The binder covered a largely helical surface on a phage tail assembly protein, where exposed hydrophobic side chains lay among charged ones and ran on into a loop near the C terminus. The binder itself was a 69-residue minibinder.

Target sequence: MDYPSENIQIALYTPVTLPDGTRIEQITLREPRVRDRIAFAKDHGQEEEKEARMIAALCNLTEQDIWLLTAADYIQLTDAFNVFMLPPEKRMKSGS

Starting binder: SNRRLSYEELVDALAEIAARNGVKDPERIVRRMLKRFSPRFIEILKGLSDKDLEYFFRAPANFHGILNQ

Predicted starting complex, target first:
């Protein structure tokens, strides 16, 4: 039995081109699960690097891909992550 | 009521929740946690009821248990 999950779509302010030439204009961040919390807890890196690796996994990207984003776009991703930590009925839809 | 908390009222509300959940030095831990949030997310938290703040802090799947270790 599959559990339902949600995704948040994030339009980048500054699209990026990955090393393989792929251009990214939006990122989809999936809802974190307990397995993601466990992976974060087992990660021995510096806190900022652990966070970036967790965000990358939720976005189906590499940590290096995340490092190409502007700070403003990275904040959009961490905001999306934090929204999933609210009660489901209190989660805000994409910004208006 | 539906009134928004001030930042310091948010700290106090979360610190009370943290203390009830066994966190030592709850105000310091809460302030450290809040420093990692964007201003936008802080404004969202300021609008939550005490019940919703406790849910946010204590949810079993919630990464905040990890952040408070």
């Amino acid at each position: 039995m599959d559990y339902p999950s949600e995704n948040i779509q994030i339009a980048l302010y500054t699209p990026v081109t990955l090393p393989d030439g792929t251009r990214i204009e939006q990122i989809t961040l999936r809802e974190p699960r307990v397995r993601d919390r466990i992976a974060f807890a087992k990660d021995h890196g510096q806190e900022e690097e652990k966070e970036a690796r967790m965000i990358a996994a939720l976005c189906n990207l590499t940590e290096q891909d995340i490092w190409l984003l502007t700070a403003a776009d990275y904040i959009q991703l961490t905001d999306a992550f934090n929204v999933f930590m609210l009660p489901p009925e209190k989660r805000m839809k994409s910004g208006s | 009521s539906n009134r928004r908390l001030s930042y310091e009222e948010l700290v106090d509300a979360l610190a009370e929740i943290a203390a009830r959940n066994g966190v030592k030095d709850p105000e310091r831990i809460v302030r450290r946690m809040l420093k990692r949030f964007s201003p936008r997310f802080i404004e969202i938290l300021k609008g939550l009821s005490d019940k919703d703040l406790e849910y946010f802090f204590r949810a079993p799947a919630n990464f905040h248990g990890i952040l408070n270790q």

All structures and binding outcomes here were computed predictions, not measurements. Each candidate was made from the best design so far, called the baseline, and compared with it. Replacement positions always refer to the binder.

The first candidate combined S to H at position 38, R to M at position 40 and I to N at position 66. Loop residue S38 had hydrogen-bonded to target D79, R40 had grazed the same residue, and I66 had no lasting contact. The predicted effect on binding was strongly unfavorable. No reliable pose emerged. Losing the serine's hydrogen bond may have mattered, but the replacements were not tested separately.

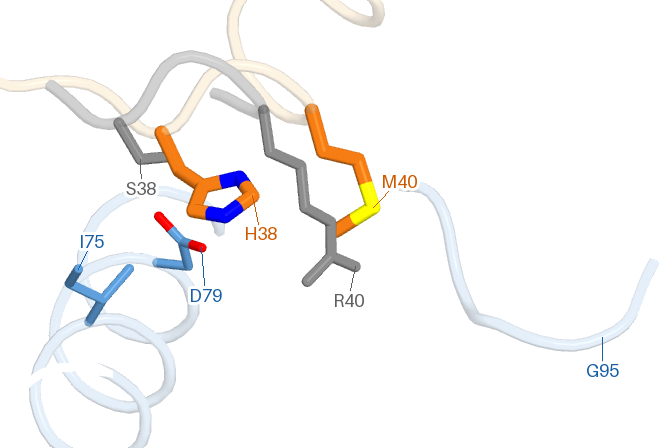
S to H at position 38 and R to M at position 40 near target I75, D79 and G95, with old side chains gray, new ones orange and target residues blue. In every panel, a dashed line is a polar contact in that particular model; a bond that most other predictions lack is treated as absent in the text.

Next came L to V at position 48 and F to Y at position 56. Loop residue L48 had brushed target L86, while F56 in helix 4 lay against target M85 and L86. Predicted binding afterward was weaker, and the placement was uncertain. A hydroxyl may have suited that nonpolar patch poorly, though the shorter valine could also have contributed.

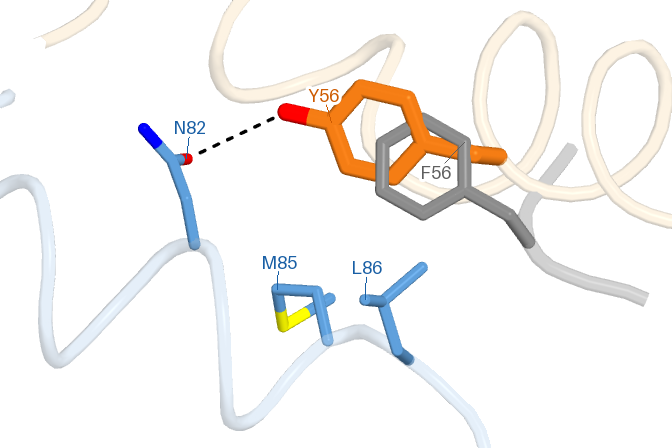
F to Y at position 56, with target N82, M85 and L86.

Another candidate paired I to W at position 44 with F to W at position 63. I44 in helix 3 had touched target M92, and F63 in helix 4 had nestled among target P32, D36, R37, F40, M54, F81 and M85. Carrying both, the binder was predicted to be weaker than the baseline. It had no dependable pose, and either bulky indole might have crowded its site.

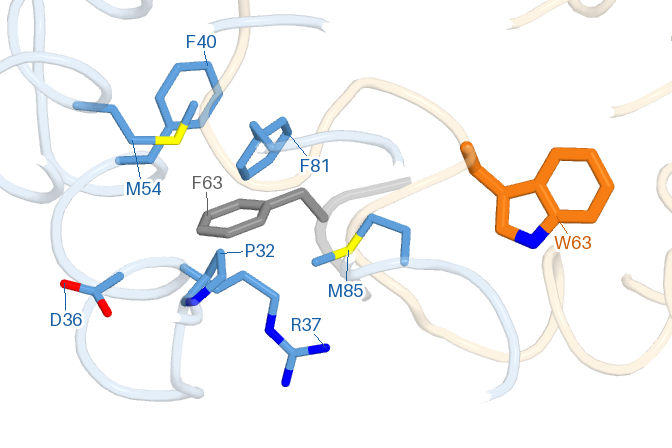
F to W at position 63, laid onto the earlier design's pose, with target P32, D36, R37, F40, M54, F81 and M85.

E to R at position 16, I to R at position 44 and H to Y at position 64 followed together. E16 in helix 1 had no regular target contact, I44 rested on target M92, and H64 in helix 4 skimmed target N82. The set strengthened predicted binding and became the baseline. R16 stayed off the interface, R44 hydrogen-bonded to the backbone of target K90, and Y64 lay against target F40 and F81. Binder R36 also switched its salt bridge from target E47 to E51. Arginine's reach and tyrosine's larger ring were plausible contributors, though neither was isolated.

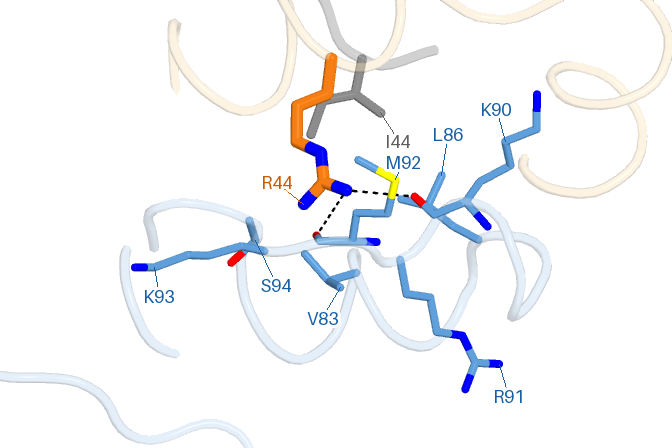
I to R at position 44, with target V83, L86 and K90 through S94.

F to Y at position 41 altered a helix 3 ring that sat against target N82, V83 and L86. The variant was expected to bind less strongly. It could not be placed with confidence, perhaps because this mostly nonpolar site had no room or partner for a hydroxyl.

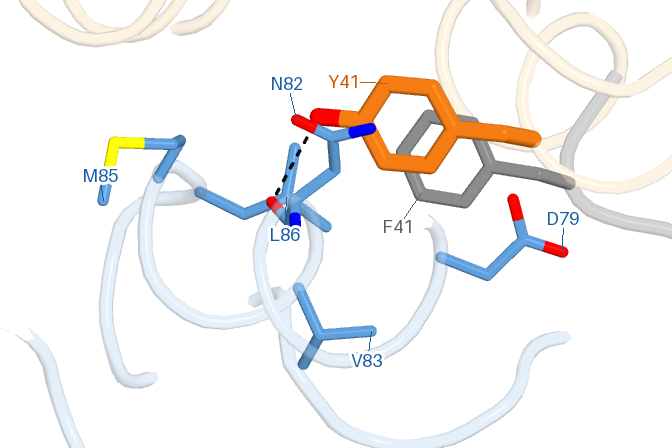
F to Y at position 41, with target D79, N82, V83, M85 and L86.

The next candidate had R to Y at position 44, D to I at position 52 and Y to N at position 55. R44 had bonded to the backbone of target K90. In helix 4, D52 had touched target P87 and formed a salt bridge with K90, despite the nearby negative charge of E89, while Y55 covered target L86 and P87. With these applied, predicted binding was reduced. The pose was unresolved, and removing both polar links along with a broad ring may have loosened the hold on the target's loop.

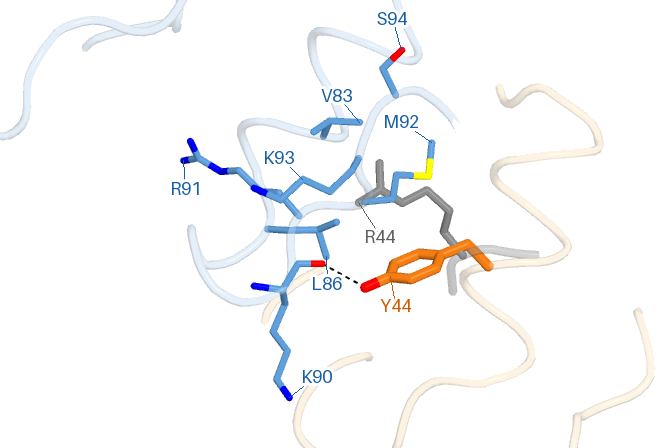
R to Y at position 44, with target V83, L86 and K90 through S94.

R to M at position 44 was then combined with Y to L at position 55 and A to F at position 59. R44 and Y55 had held that same loop, and A59 in helix 4 touched target M85. The modelled effect on binding was very unfavorable, with no trustworthy pose. Methionine could not reproduce arginine's hydrogen bonding, and phenylalanine may have been too large for an alanine's space, but their shares were unknown.

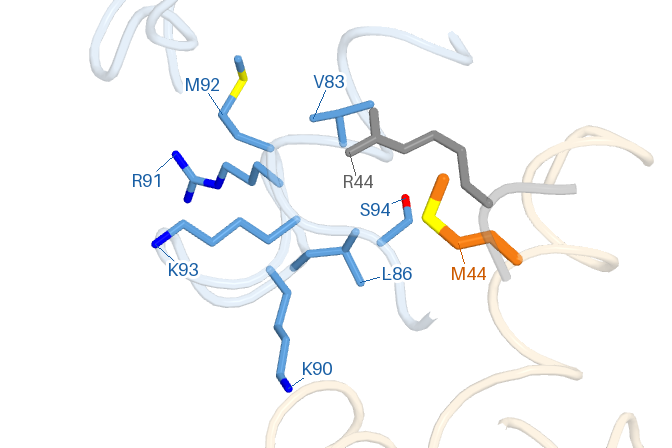
R to M at position 44, with target V83, L86 and K90 through S94.

F to P at position 63 replaced the ring lying against target D36, R37, F40, M54 and F81. Computed binding afterward was stronger, and the replacement was kept. P63 still touched target F40, M54 and F81, while binder A61 and N62 gained contact with target M85, and binder Y64 left target F40. Proline restricts the backbone and may have reseated this end of helix 4, although the contacts alone did not explain the gain.

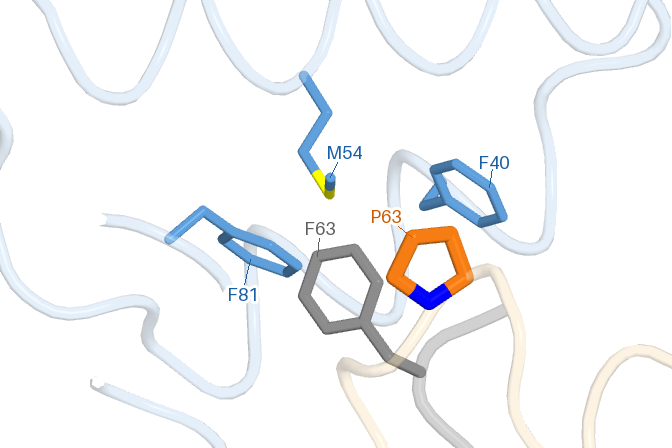
F to P at position 63, with the old binder laid onto the new pose beside target F40, M54 and F81.

A to L at position 61 enlarged a helix 4 residue touching target R37 and M85. Carrying it, the binder was predicted to be about as strong as the baseline, which stood. L61 also reached target P32 and R33, so there was apparently room for a larger side chain but little reward for it.

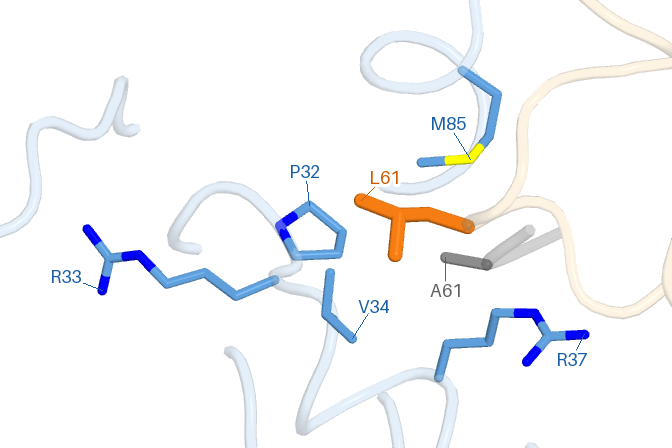
A to L at position 61, with target P32, R33, V34, R37 and M85.

R to I at position 44, P to F at position 63 and Y to H at position 64 restored the starting residues at those sites. R44 had bonded to the backbone of target K90 and R91, P63 touched target F40, M54 and F81, and Y64 hydrogen-bonded to target E51. The combination greatly weakened predicted binding. I44 lay against target L86 and S94, F63 met target R37, M54 and F81, and H64 had no persistent contact. The lost hydrogen bonds were a likely cause. Binder R16 was still present, suggesting that it could not sustain the earlier gains alone.

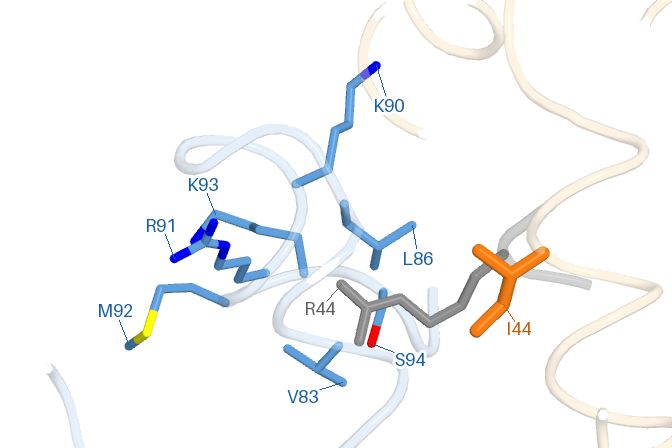
R to I at position 44, with target V83, L86 and K90 through S94.

F to S at position 41 removed the ring resting on target N82, V83 and L86. This variant was expected to bind far less strongly, and its pose was indeterminate. Serine presumably left the patch uncovered. Together with the tyrosine result, this pointed to a need for nonpolar bulk of the right size.

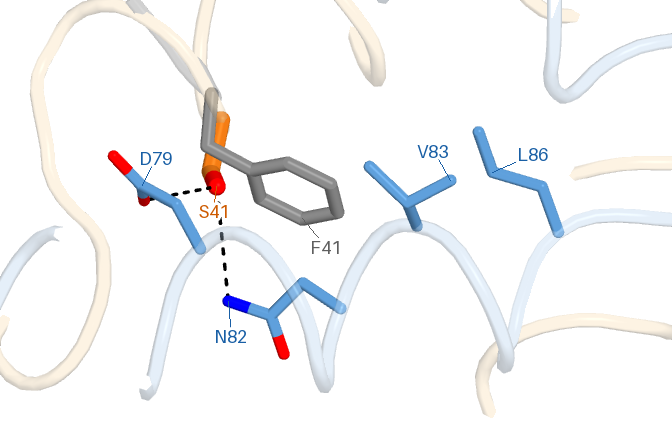
F to S at position 41, with target D79, N82, V83 and L86.

Y to L at position 55, now on its own, replaced a ring spanning target M85, L86 and P87. With it applied, modelled binding was reduced. L55 retained only target P87, suggesting that hydrophobicity was not enough without the ring's breadth.

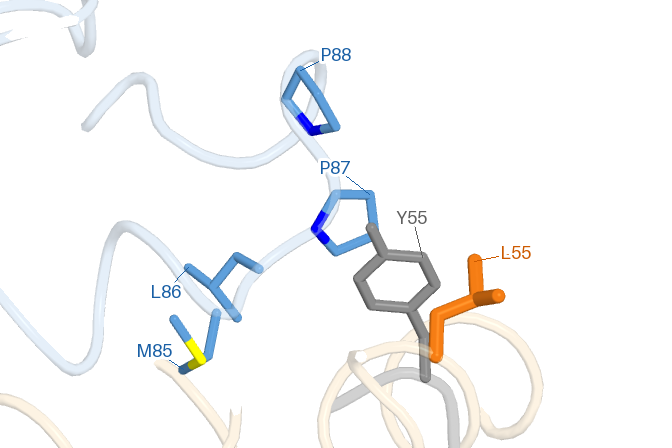
Y to L at position 55, with target M85, L86, P87 and P88.

P to Y at position 60 changed a helix 4 residue whose backbone had hydrogen-bonded to target R37. The predicted effect on binding was favorable, making this the baseline. Y60 lay against target F81 and M85, and the added hydrophobic cover probably helped. Its neighbors shifted too: binder P63 and Y64 gained target R37, Y64 took over target F40 from P63, and binder A61 and N62 left target M85.

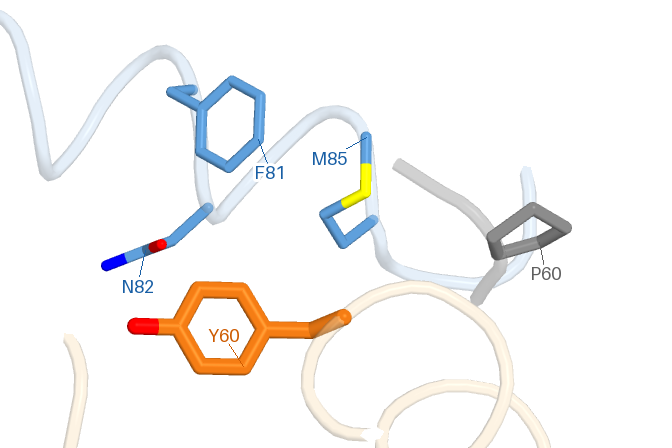
P to Y at position 60, with the old binder laid onto the new pose beside target F81, N82 and M85.

N to G at position 62 came with P to F at position 63. N62 had no stable contact, and P63 by then touched only target R37. Predicted binding after the pair was stronger, and both were carried forward. G62 grazed target R37, F63 settled among target D36, R37, F40, M54 and F81, and binder Y64 bonded to target E51 while leaving R37 and M54. Phenylalanine had earlier lost to proline here, so its value seemed to depend on its neighbors. Flexible G62 and the new Y60 may have helped it fit.

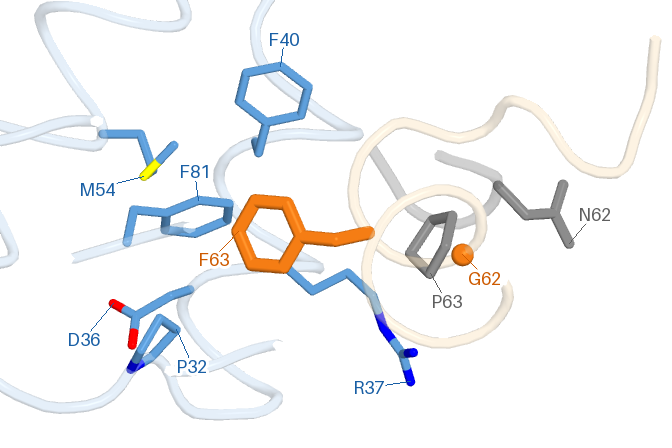
P to F at position 63 and N to G at position 62, with target P32, D36, R37, F40, M54 and F81.

D to V at position 50 changed a helix 4 residue with no consistent target contact. Carrying it, the binder was predicted to differ little from the baseline, and it was not kept. V50 also stayed clear of the target, which probably explained the indifference.

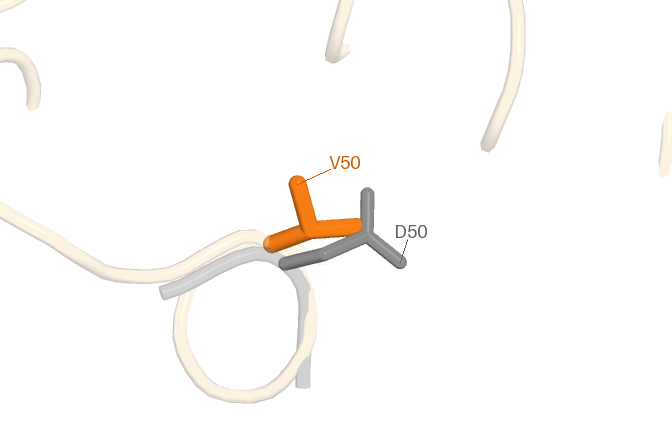
D to V at position 50, with no target residue near enough to draw.

K to Q at position 46 removed a helix 3 charge that had no regular partner on the target. It left computed binding essentially unchanged and was set aside. Q46 found no partner either, so the charge seemed dispensable.

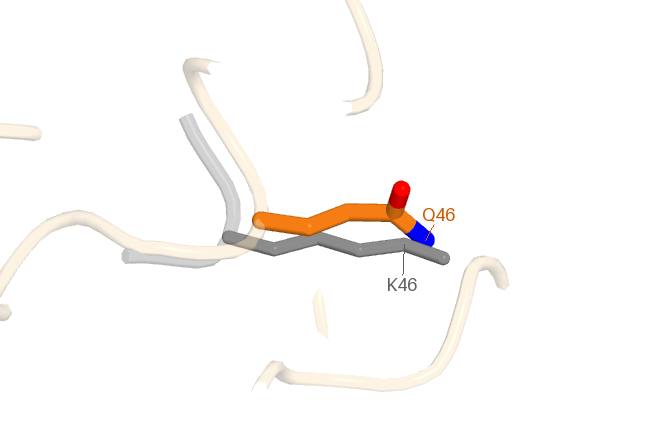
K to Q at position 46, with no target residue in range.

N to D at position 68 added a charge in the binder's tail, where asparagine had made no lasting contact. The variant was expected to bind about as strongly, and the baseline remained. D68 was likewise unengaged, presumably too distant for its charge to matter.

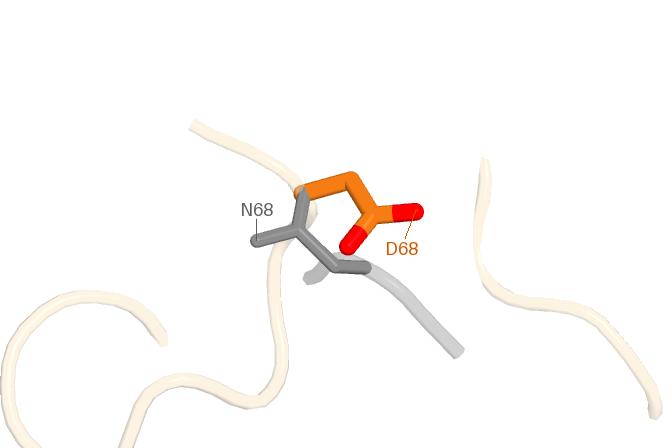
N to D at position 68, with no target residue close enough to show.

F to I at position 37 altered a loop residue resting against target N82. With it applied, predicted binding was enhanced, and it was retained. I37 only brushed target N82, and binder L48 lost contact with target K90. These contacts did not account for the improvement.

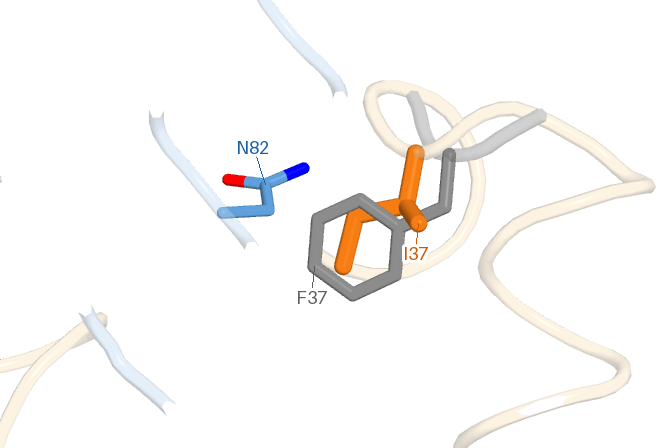
F to I at position 37, with target N82.

That candidate was the best overall, with a confidently modelled interface and far stronger predicted binding than the start. Its new residues were R16, I37, R44, Y60, G62 and Y64.

Final binder: SNRRLSYEELVDALARIAARNGVKDPERIVRRMLKRISPRFIERLKGLSDKDLEYFFRAYAGFYGILNQ

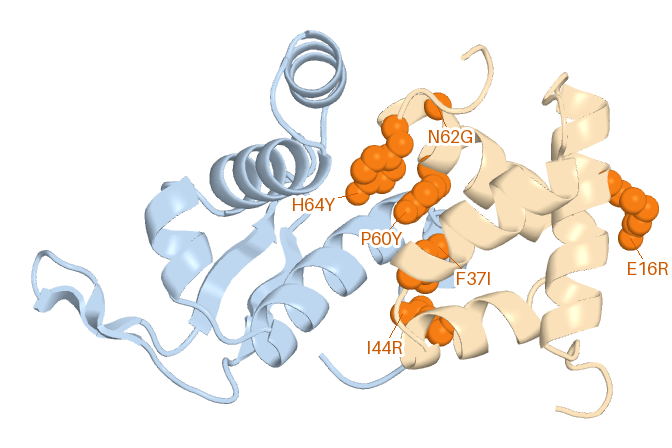
The whole final complex, with the target pale blue, the binder pale orange and side chains that differ from the start as orange spheres.

The predictions favored aromatic cover over the target's hydrophobic surface. Binder F41, Y55, F56 and Y60 covered the stretch from target N82 to P87, and single replacements supported the choices at positions 41, 55 and 60. Binder F63 and Y64 met target F40 and F81, with phenylalanine at position 63 favored in the company of Y60 and G62.

Polar links surrounded this core: binder R44 to the backbone of target K90 and R91, binder D52 to target K90, binder S38 to target D79, binder R36 to target E47 and E51, binder Y64 to target E51, and the backbone of binder G62 to target R37. None was tested in isolation. The predictions argued against tyrosine or serine at position 41 and leucine at position 55. Less certainly, they disfavored tyrosine at 56, phenylalanine at 59, tryptophan at 63 and giving up arginine at 44. Enlarging position 61 or changing charge at positions 46, 50 and 68 offered no predicted benefit.